The target is a CdiI immunity protein domain-containing protein from Enterobacterales.

Target sequence: MFIVYLWDKVVGESITALEDFPGNESFLIRDDRCRYPLLSELSNCDMEIFSDEQLGELREEISNLMRYELSGQDVQDYLLSVIALIDQADSDSKSILFSPF

Starting nanobody, numbered sequentially along the chain: QVQLQESGGGLVQAGGSLRLSCAASGRTSSLKRVGWFRQAPGKEREFVATVRWSSDSTVYADFVKGRFTLSRDNAKNMVYLQMNSLKPEDTAVYYCGATTYYFVLDRESLADYWGQGTQVTVSS

Here is the predicted structure of the unmutated complex.
């Protein structure tokens, strides 16, 4: 399970997190590097941090997951929450951290 | 689309107790998390405690230190904050806040809905 954080990379601390969503690794990890260059970096072994210009790219990848790859209301609501957190990070000049731990 | 109404504020002496209530109405099935924030004069609104709308999963701010207890009444769409061992520094307007996103809701900026607030004043 990934925990998705709003992250302050200057201080090196989490600001807040999304609620737990068990099994989210099954739809967040992508194998298609052409369509999902950022999400394809996710793994169950490492944390990944996205910042600055990557936030717009990440937002688009999440939106594409919702449009083309995935269905189910709970998953859609969760992905909307990921987008809302990305928008908060962009607004506050913060980062998004995905942690499998 | 969702309305929040606080009640139960008032004046109490230090060491006393108060119970705040938040009534949710409207499309409450869309809520994910509800809780309490407070704002003292000249300060930013700060997180106090939040609970998942569908369960008893609760998060408290560090300053609470077991003095406050957050609970739900599912049948009445109510969230309660029991405040014990009150101190003058607990004096603030207390706001009920809620989100429709999967947020922990430990920041003011993460709430979609707010009540009007209820004043809590703790005298020495």

All structures and binding changes here come from computer prediction, not measurement.

How would Y102L/F103W change the binder's engagement with the target?

Prediction: It weakens engagement greatly. In the starting design, binder Tyr102 in CDR3 lies against target Glu19, Asp77, Tyr78 and Ser81, with backbone-mediated hydrogen bonds to Glu19 and Ser81. Its neighbor Phe103 rests on target Leu18, Ala84 and Leu85. The variant cannot be placed reliably. Leucine may cover too little surface, or tryptophan may be too bulky, but their effects cannot be separated.

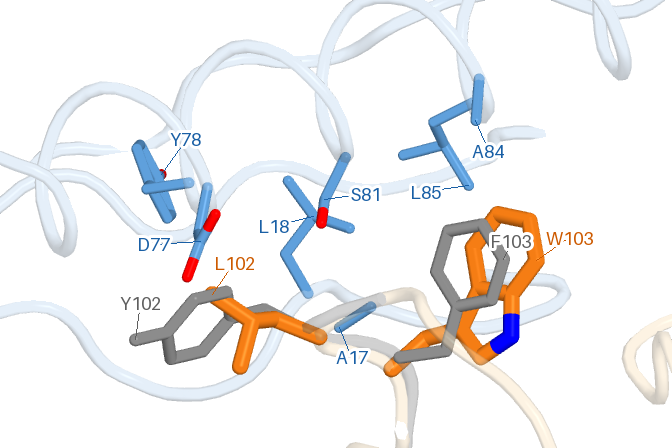
Y102L/F103W near target Leu18, Tyr78, Ser81 and Leu85, with old side chains gray, new ones orange and target residues blue. In every panel, a dashed line is a polar contact in that particular model; only those that persist from model to model count as bonds in the text.

Is the nanobody a worse binder after F103P/V104L than the starting design is?

Prediction: Yes, it binds far worse, and its position on the target becomes uncertain. Proline removes the Phe103 ring and constrains the backbone just where binder Val104 makes a main-chain hydrogen bond with target Ala17. Either effect could unseat CDR3, though this variant alone cannot clear the leucine.

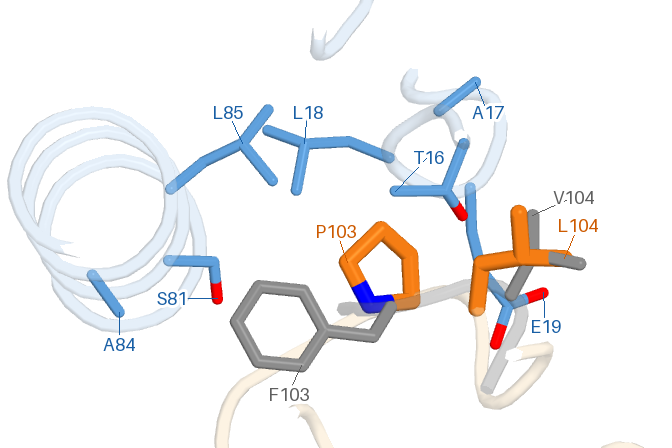
F103P/V104L laid onto the earlier design's pose, near target Ala17, Leu18, Ala84 and Leu85.

Should F103N go into an affinity-maturation round?

Prediction: No; it seems to undermine binding severely. This substitution alone leaves no dependable binding arrangement. Target Leu18, Ala84 and Leu85 offer a nonpolar surface, and a small, polar asparagine probably cannot replace the phenyl ring that covers it. The starting design remains the best so far.

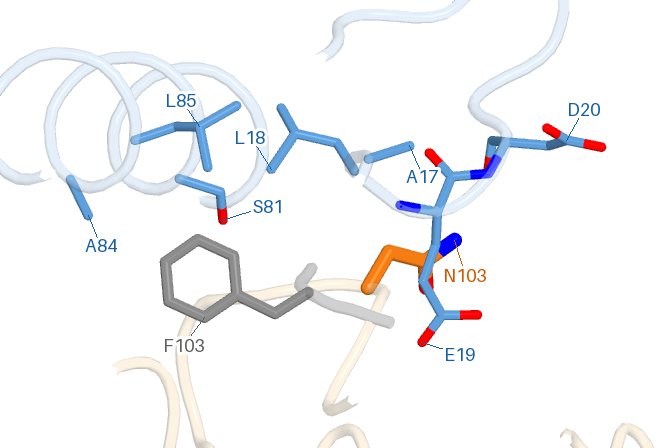
F103N laid onto the earlier design's pose, near target Leu18, Ala84 and Leu85.

Does V104I/A111V, in CDR3, render the binder less effective at binding the target?

Prediction: No, more effective. Binder Ile104 keeps the main-chain hydrogen bond to target Ala17 and adds packing against Ala17 and Glu19, while binder Leu110 gains contact with target Gln88. Position 111 makes no lasting target contact as alanine or valine. Isoleucine's extra carbon is a plausible source of the gain, although an indirect effect of Val111 is possible. Both substitutions are carried forward.

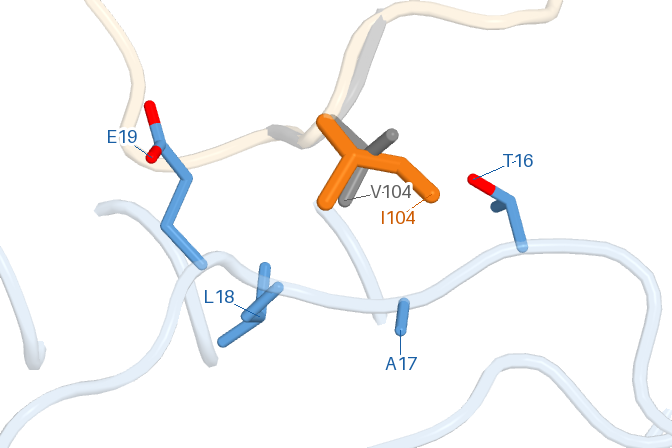
V104I beside target Thr16, Ala17, Leu18 and Glu19.

What would R107Y do to the binder's engagement with the target?

Prediction: It strengthens engagement. Binder Arg107 in CDR3 lies against target Ile15 and hydrogen-bonds to its backbone. Tyrosine gives up that bond but spreads across target Leu6, Ile15 and Thr16 and hydrogen-bonds to Asp92. Binder Tyr102 also reaches target Phe21. An aromatic ring likely suits these largely nonpolar strand residues better than a flexible, charged chain does. Tyr107 joins the best design so far.

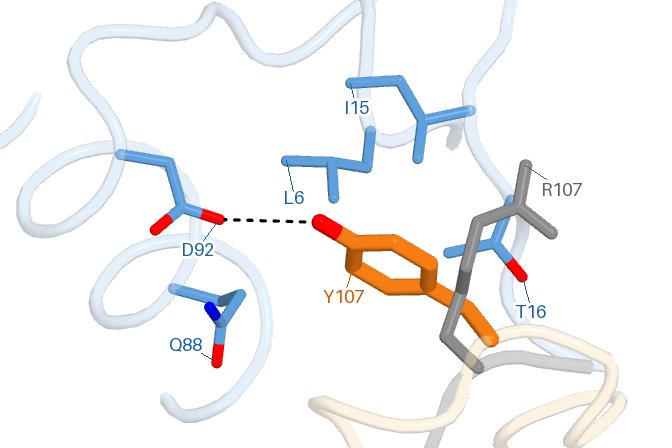
R107Y among target Leu6, Ile15, Thr16 and Asp92.

Does the nanobody bind worse with I104L than the best design so far does?

Prediction: No, it binds about the same. Leucine preserves the main-chain bond to target Ala17 and the packing on Ala17 and Glu19. It adds contact with target Leu18, while binder Phe103 loses touch with target Leu85. The site appears to accept either isomer, which also points to proline as the likelier problem in F103P/V104L. Ile104 stays.

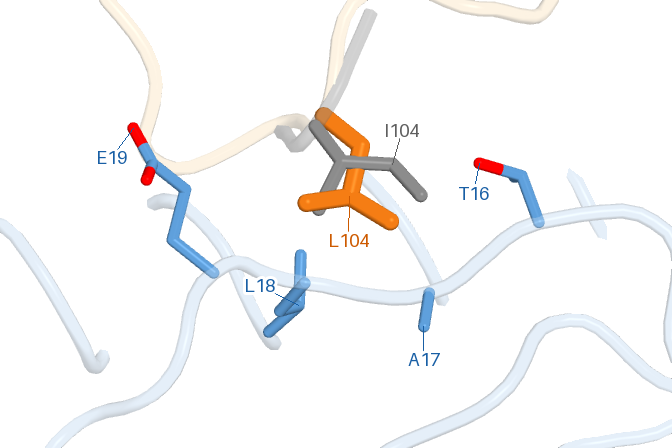
I104L beside target Ala17, Leu18 and Glu19.

Is F103I/L110R worth taking into affinity maturation?

Prediction: No; it seems to undermine binding heavily, leaving no reliable placement on the target. Isoleucine is hydrophobic, but its branched shape may not cover target Leu18, Ala84 and Leu85 as the flat Phe103 ring does. Arginine meanwhile puts a charge where binder Leu110, also in CDR3, rests against target Gln88. Either substitution could contribute.

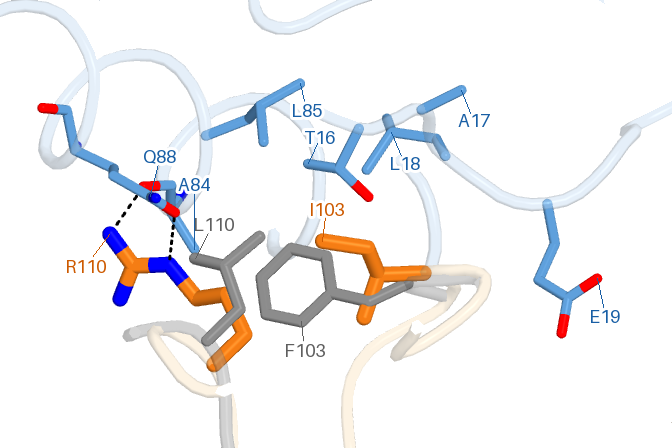
F103I/L110R near target Leu18, Ala84, Leu85 and Gln88.

Does Y107R/S109D make the binder less effective at binding the target?

Prediction: Yes, less effective. Arg107 still lies on target Ile15 and Thr16, but the tyrosine's contacts with Leu6 and Asp92 disappear, as does the contact between binder Tyr102 and target Phe21. In CDR3, Ser109 only grazes target Gln88; Asp109 hydrogen-bonds to it but brings a negative charge near target Asp92. Reversing the favorable R107Y plausibly explains the loss, while aspartate's share is unclear. Neither is kept.

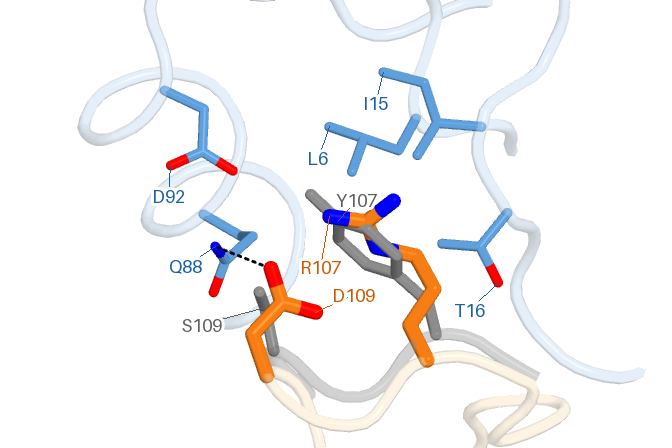
Y107R/S109D near target Leu6, Ile15, Thr16, Gln88 and Asp92.

How would R33T, in CDR1, affect engagement with the target?

Prediction: It weakens engagement. Binder Arg33 forms a salt bridge with Glu19 in a target loop. Threonine is short and uncharged, and hardly reaches that glutamate. Because this is the only substitution, the lost charge pair is the most direct explanation. Arg33 is retained.

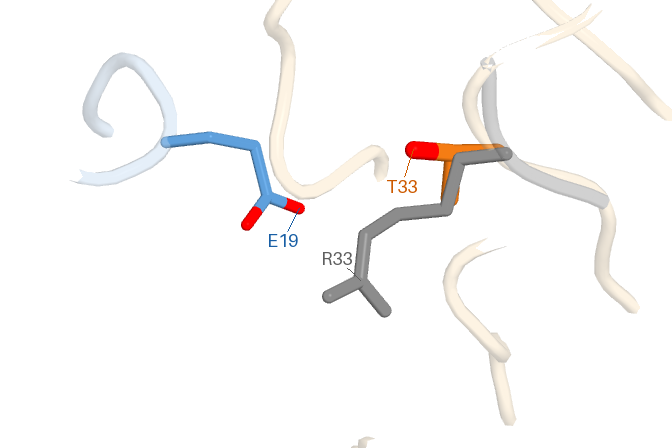
R33T beside target Glu19.

Is the nanobody a poorer binder after F103L/I104V than the best design so far?

Prediction: Yes, it binds far worse, with no trustworthy arrangement on the target. Valine may give up the packing that Ile104 adds on target Ala17 and Glu19, but the starting design docks with valine there. Suspicion therefore falls mainly on Leu103, suggesting that hydrophobicity without phenylalanine's shape is not enough for target Leu18, Ala84 and Leu85.

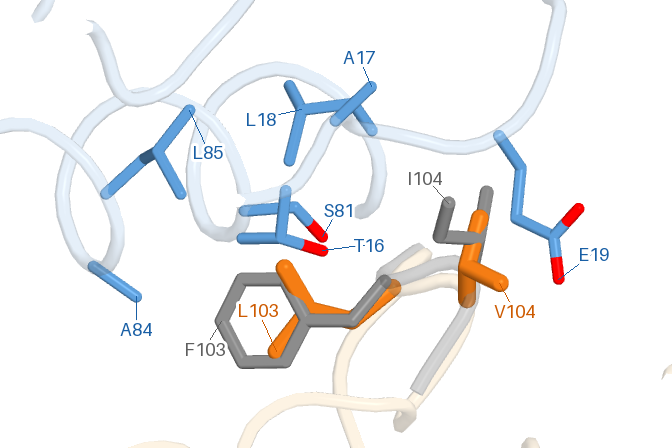
F103L/I104V near target Ala17, Leu18, Glu19, Ala84 and Leu85.

Should an affinity-maturation round include I104W/Y107F?

Prediction: No; it seems to undermine binding sharply, and the complex can no longer be modelled with confidence. Tryptophan may crowd the place where binder residue 104 meets the backbone of target Ala17. Phenylalanine keeps a ring at 107 but lacks the hydroxyl for bonding to target Asp92. The added bulk looks like the greater disturbance, though neither substitution is tested alone.

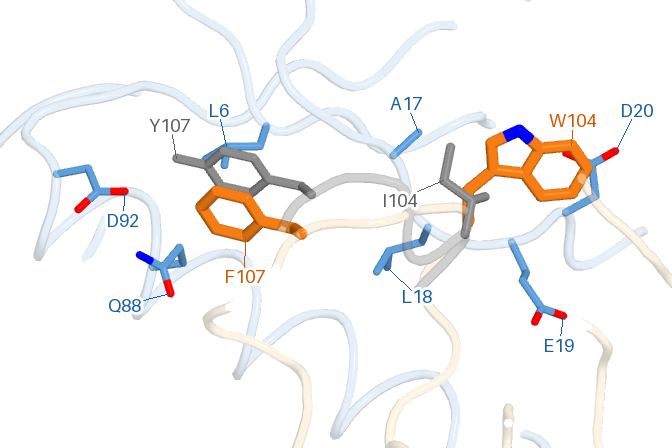
I104W/Y107F near target Leu6, Ala17, Glu19 and Asp92.

Does R52G/Y101E leave the binder less effective at binding the target?

Prediction: Yes, much less effective. Binder Arg52 in CDR2 supplies another salt bridge to target Glu19, whereas glycine makes no lasting contact. In CDR3, Tyr101 lies along the target helix at Leu80, Ser81 and Ala84; glutamate trades all that packing for a hydrogen bond to Ser81. The new bond apparently cannot repay the combined loss of a charge pair and an aromatic surface.

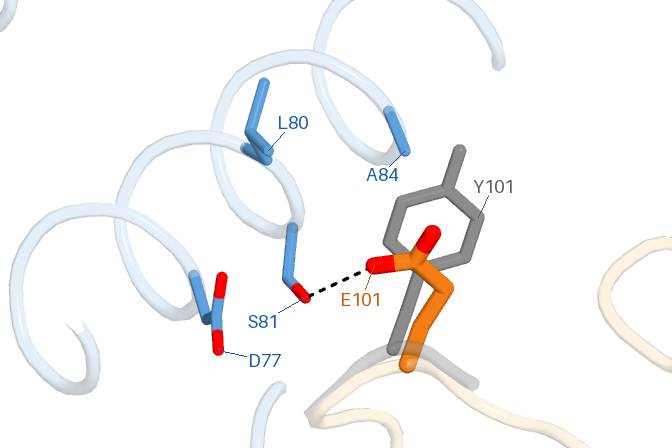
Y101E beside target Asp77, Leu80, Ser81 and Ala84.

How would R33H/Y101T alter the binder's engagement with the target?

Prediction: It weakens engagement greatly, and no convincing binding position emerges. Histidine is shorter than arginine and mostly neutral, making it a poor salt-bridge partner for target Glu19. Threonine is probably too small to span target Leu80, Ser81 and Ala84 as binder Tyr101 does. The loss exceeds that from R33T alone, hinting that the tyrosine matters too.

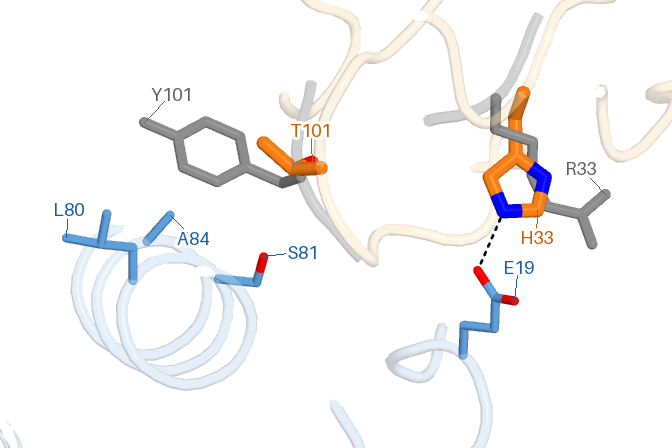
R33H/Y101T near target Glu19, Leu80, Ser81 and Ala84.

Is the nanobody a worse binder after T100P/S109D than the best design so far is?

Prediction: No, it binds better. The contacts do not explain why. Binder position 100 in CDR3 has no stable target contact before or after, Asp109 sits near the like charge of target Asp92, and binder Tyr102 loses target Phe21. Proline may steady the loop in a useful shape, but neither substitution can be credited separately. Both are carried forward.

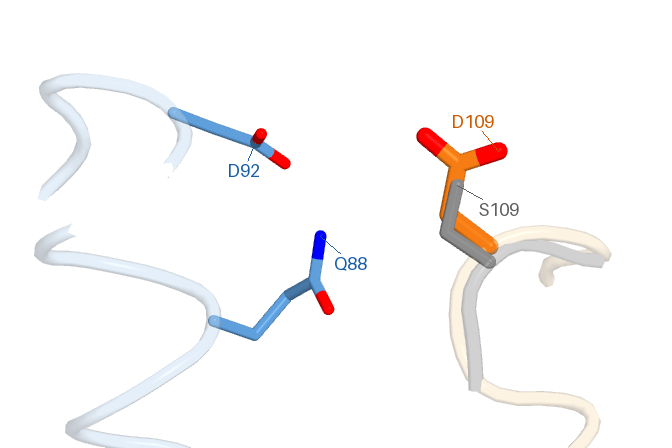
S109D near target Gln88 and Asp92.

Does I104K/Y107R belong in an affinity-maturation round?

Prediction: No; it seems to undermine binding badly. Lys104 touches target Ala17 and Leu18, but loses the main-chain bond to Ala17 and forms no salt bridge with nearby Glu19. Arg107 keeps target Ile15 and Thr16 but gives up Leu6. Binder Leu110 gains contact with target Thr16, evidently without making up the difference. Both sites appear to prefer uncharged packing to a long, positive side chain.

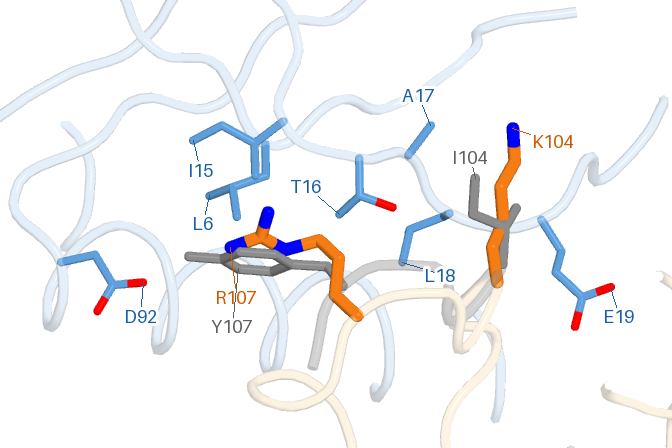
I104K/Y107R near target Leu6, Ile15, Thr16, Ala17 and Leu18.

Does I104H render the binder less effective at binding the target?

Prediction: Yes, less effective. Histidine still touches target Glu19 but loses both the packing and the main-chain hydrogen bond at Ala17, although binder Leu110 picks up target Leu85. A polar ring seems to disturb the backbone pairing that valine, isoleucine and leucine can all support. Ile104 is retained.

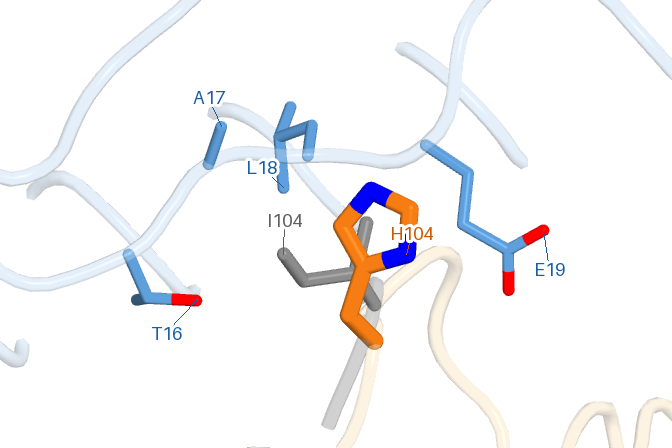
I104H beside target Thr16, Ala17, Leu18 and Glu19.

The best design overall carries T100P/V104I/R107Y/S109D/A111V. It is predicted to bind far better than the starting nanobody, with a confidently modelled interface.

Final sequence: QVQLQESGGGLVQAGGSLRLSCAASGRTSSLKRVGWFRQAPGKEREFVATVRWSSDSTVYADFVKGRFTLSRDNAKNMVYLQMNSLKPEDTAVYYCGATPYYFILDYEDLVDYWGQGTQVTVSS

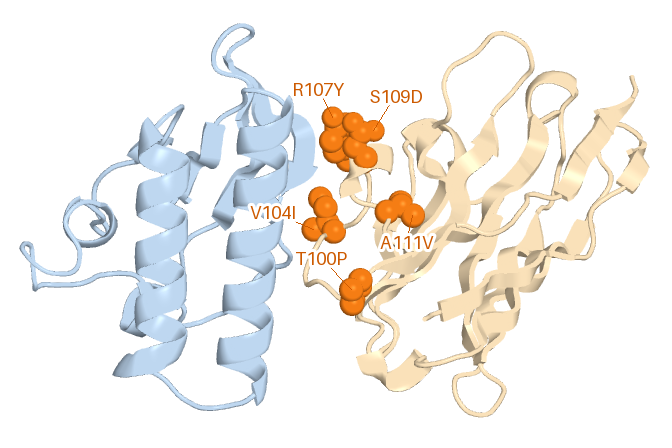
The whole final complex, with the target pale blue, the binder pale orange and side chains that differ from the start as orange spheres.

For this target, the predictions favor an aromatic CDR3 core. Binder Tyr101 covers target Leu80, Ser81 and Ala84, Tyr102 spans Glu19 and the helix at Asp77, Tyr78 and Ser81, and Phe103 covers Leu18, Ala84 and Leu85. The case for Phe103 is strongest, since every variant replacing it loses a reliable placement; the two tyrosines are changed only alongside other residues.

Along the target's strands, the predictions favor isoleucine or leucine at binder position 104, preserving the backbone bond to Ala17, and tyrosine at 107 against Leu6, Ile15 and Thr16. The tyrosine's bond to target Asp92 is absent from the final model, so its packing may matter more. Positive charge is favored opposite the target's acidic residues, with binder Arg33 and Arg52 pairing with Glu19. The modelled interface also includes binder Lys32 with target Asp77 and Asp106 with Thr16, both untested, and Leu110 against Gln88. Pro100, Asp109 and Val111 come with predicted gains, but their individual value is unknown.

The predictions argue against replacing the core aromatics, putting bulky, polar or charged side chains at 104, returning to arginine at 107, or removing the arginines that hold target Glu19.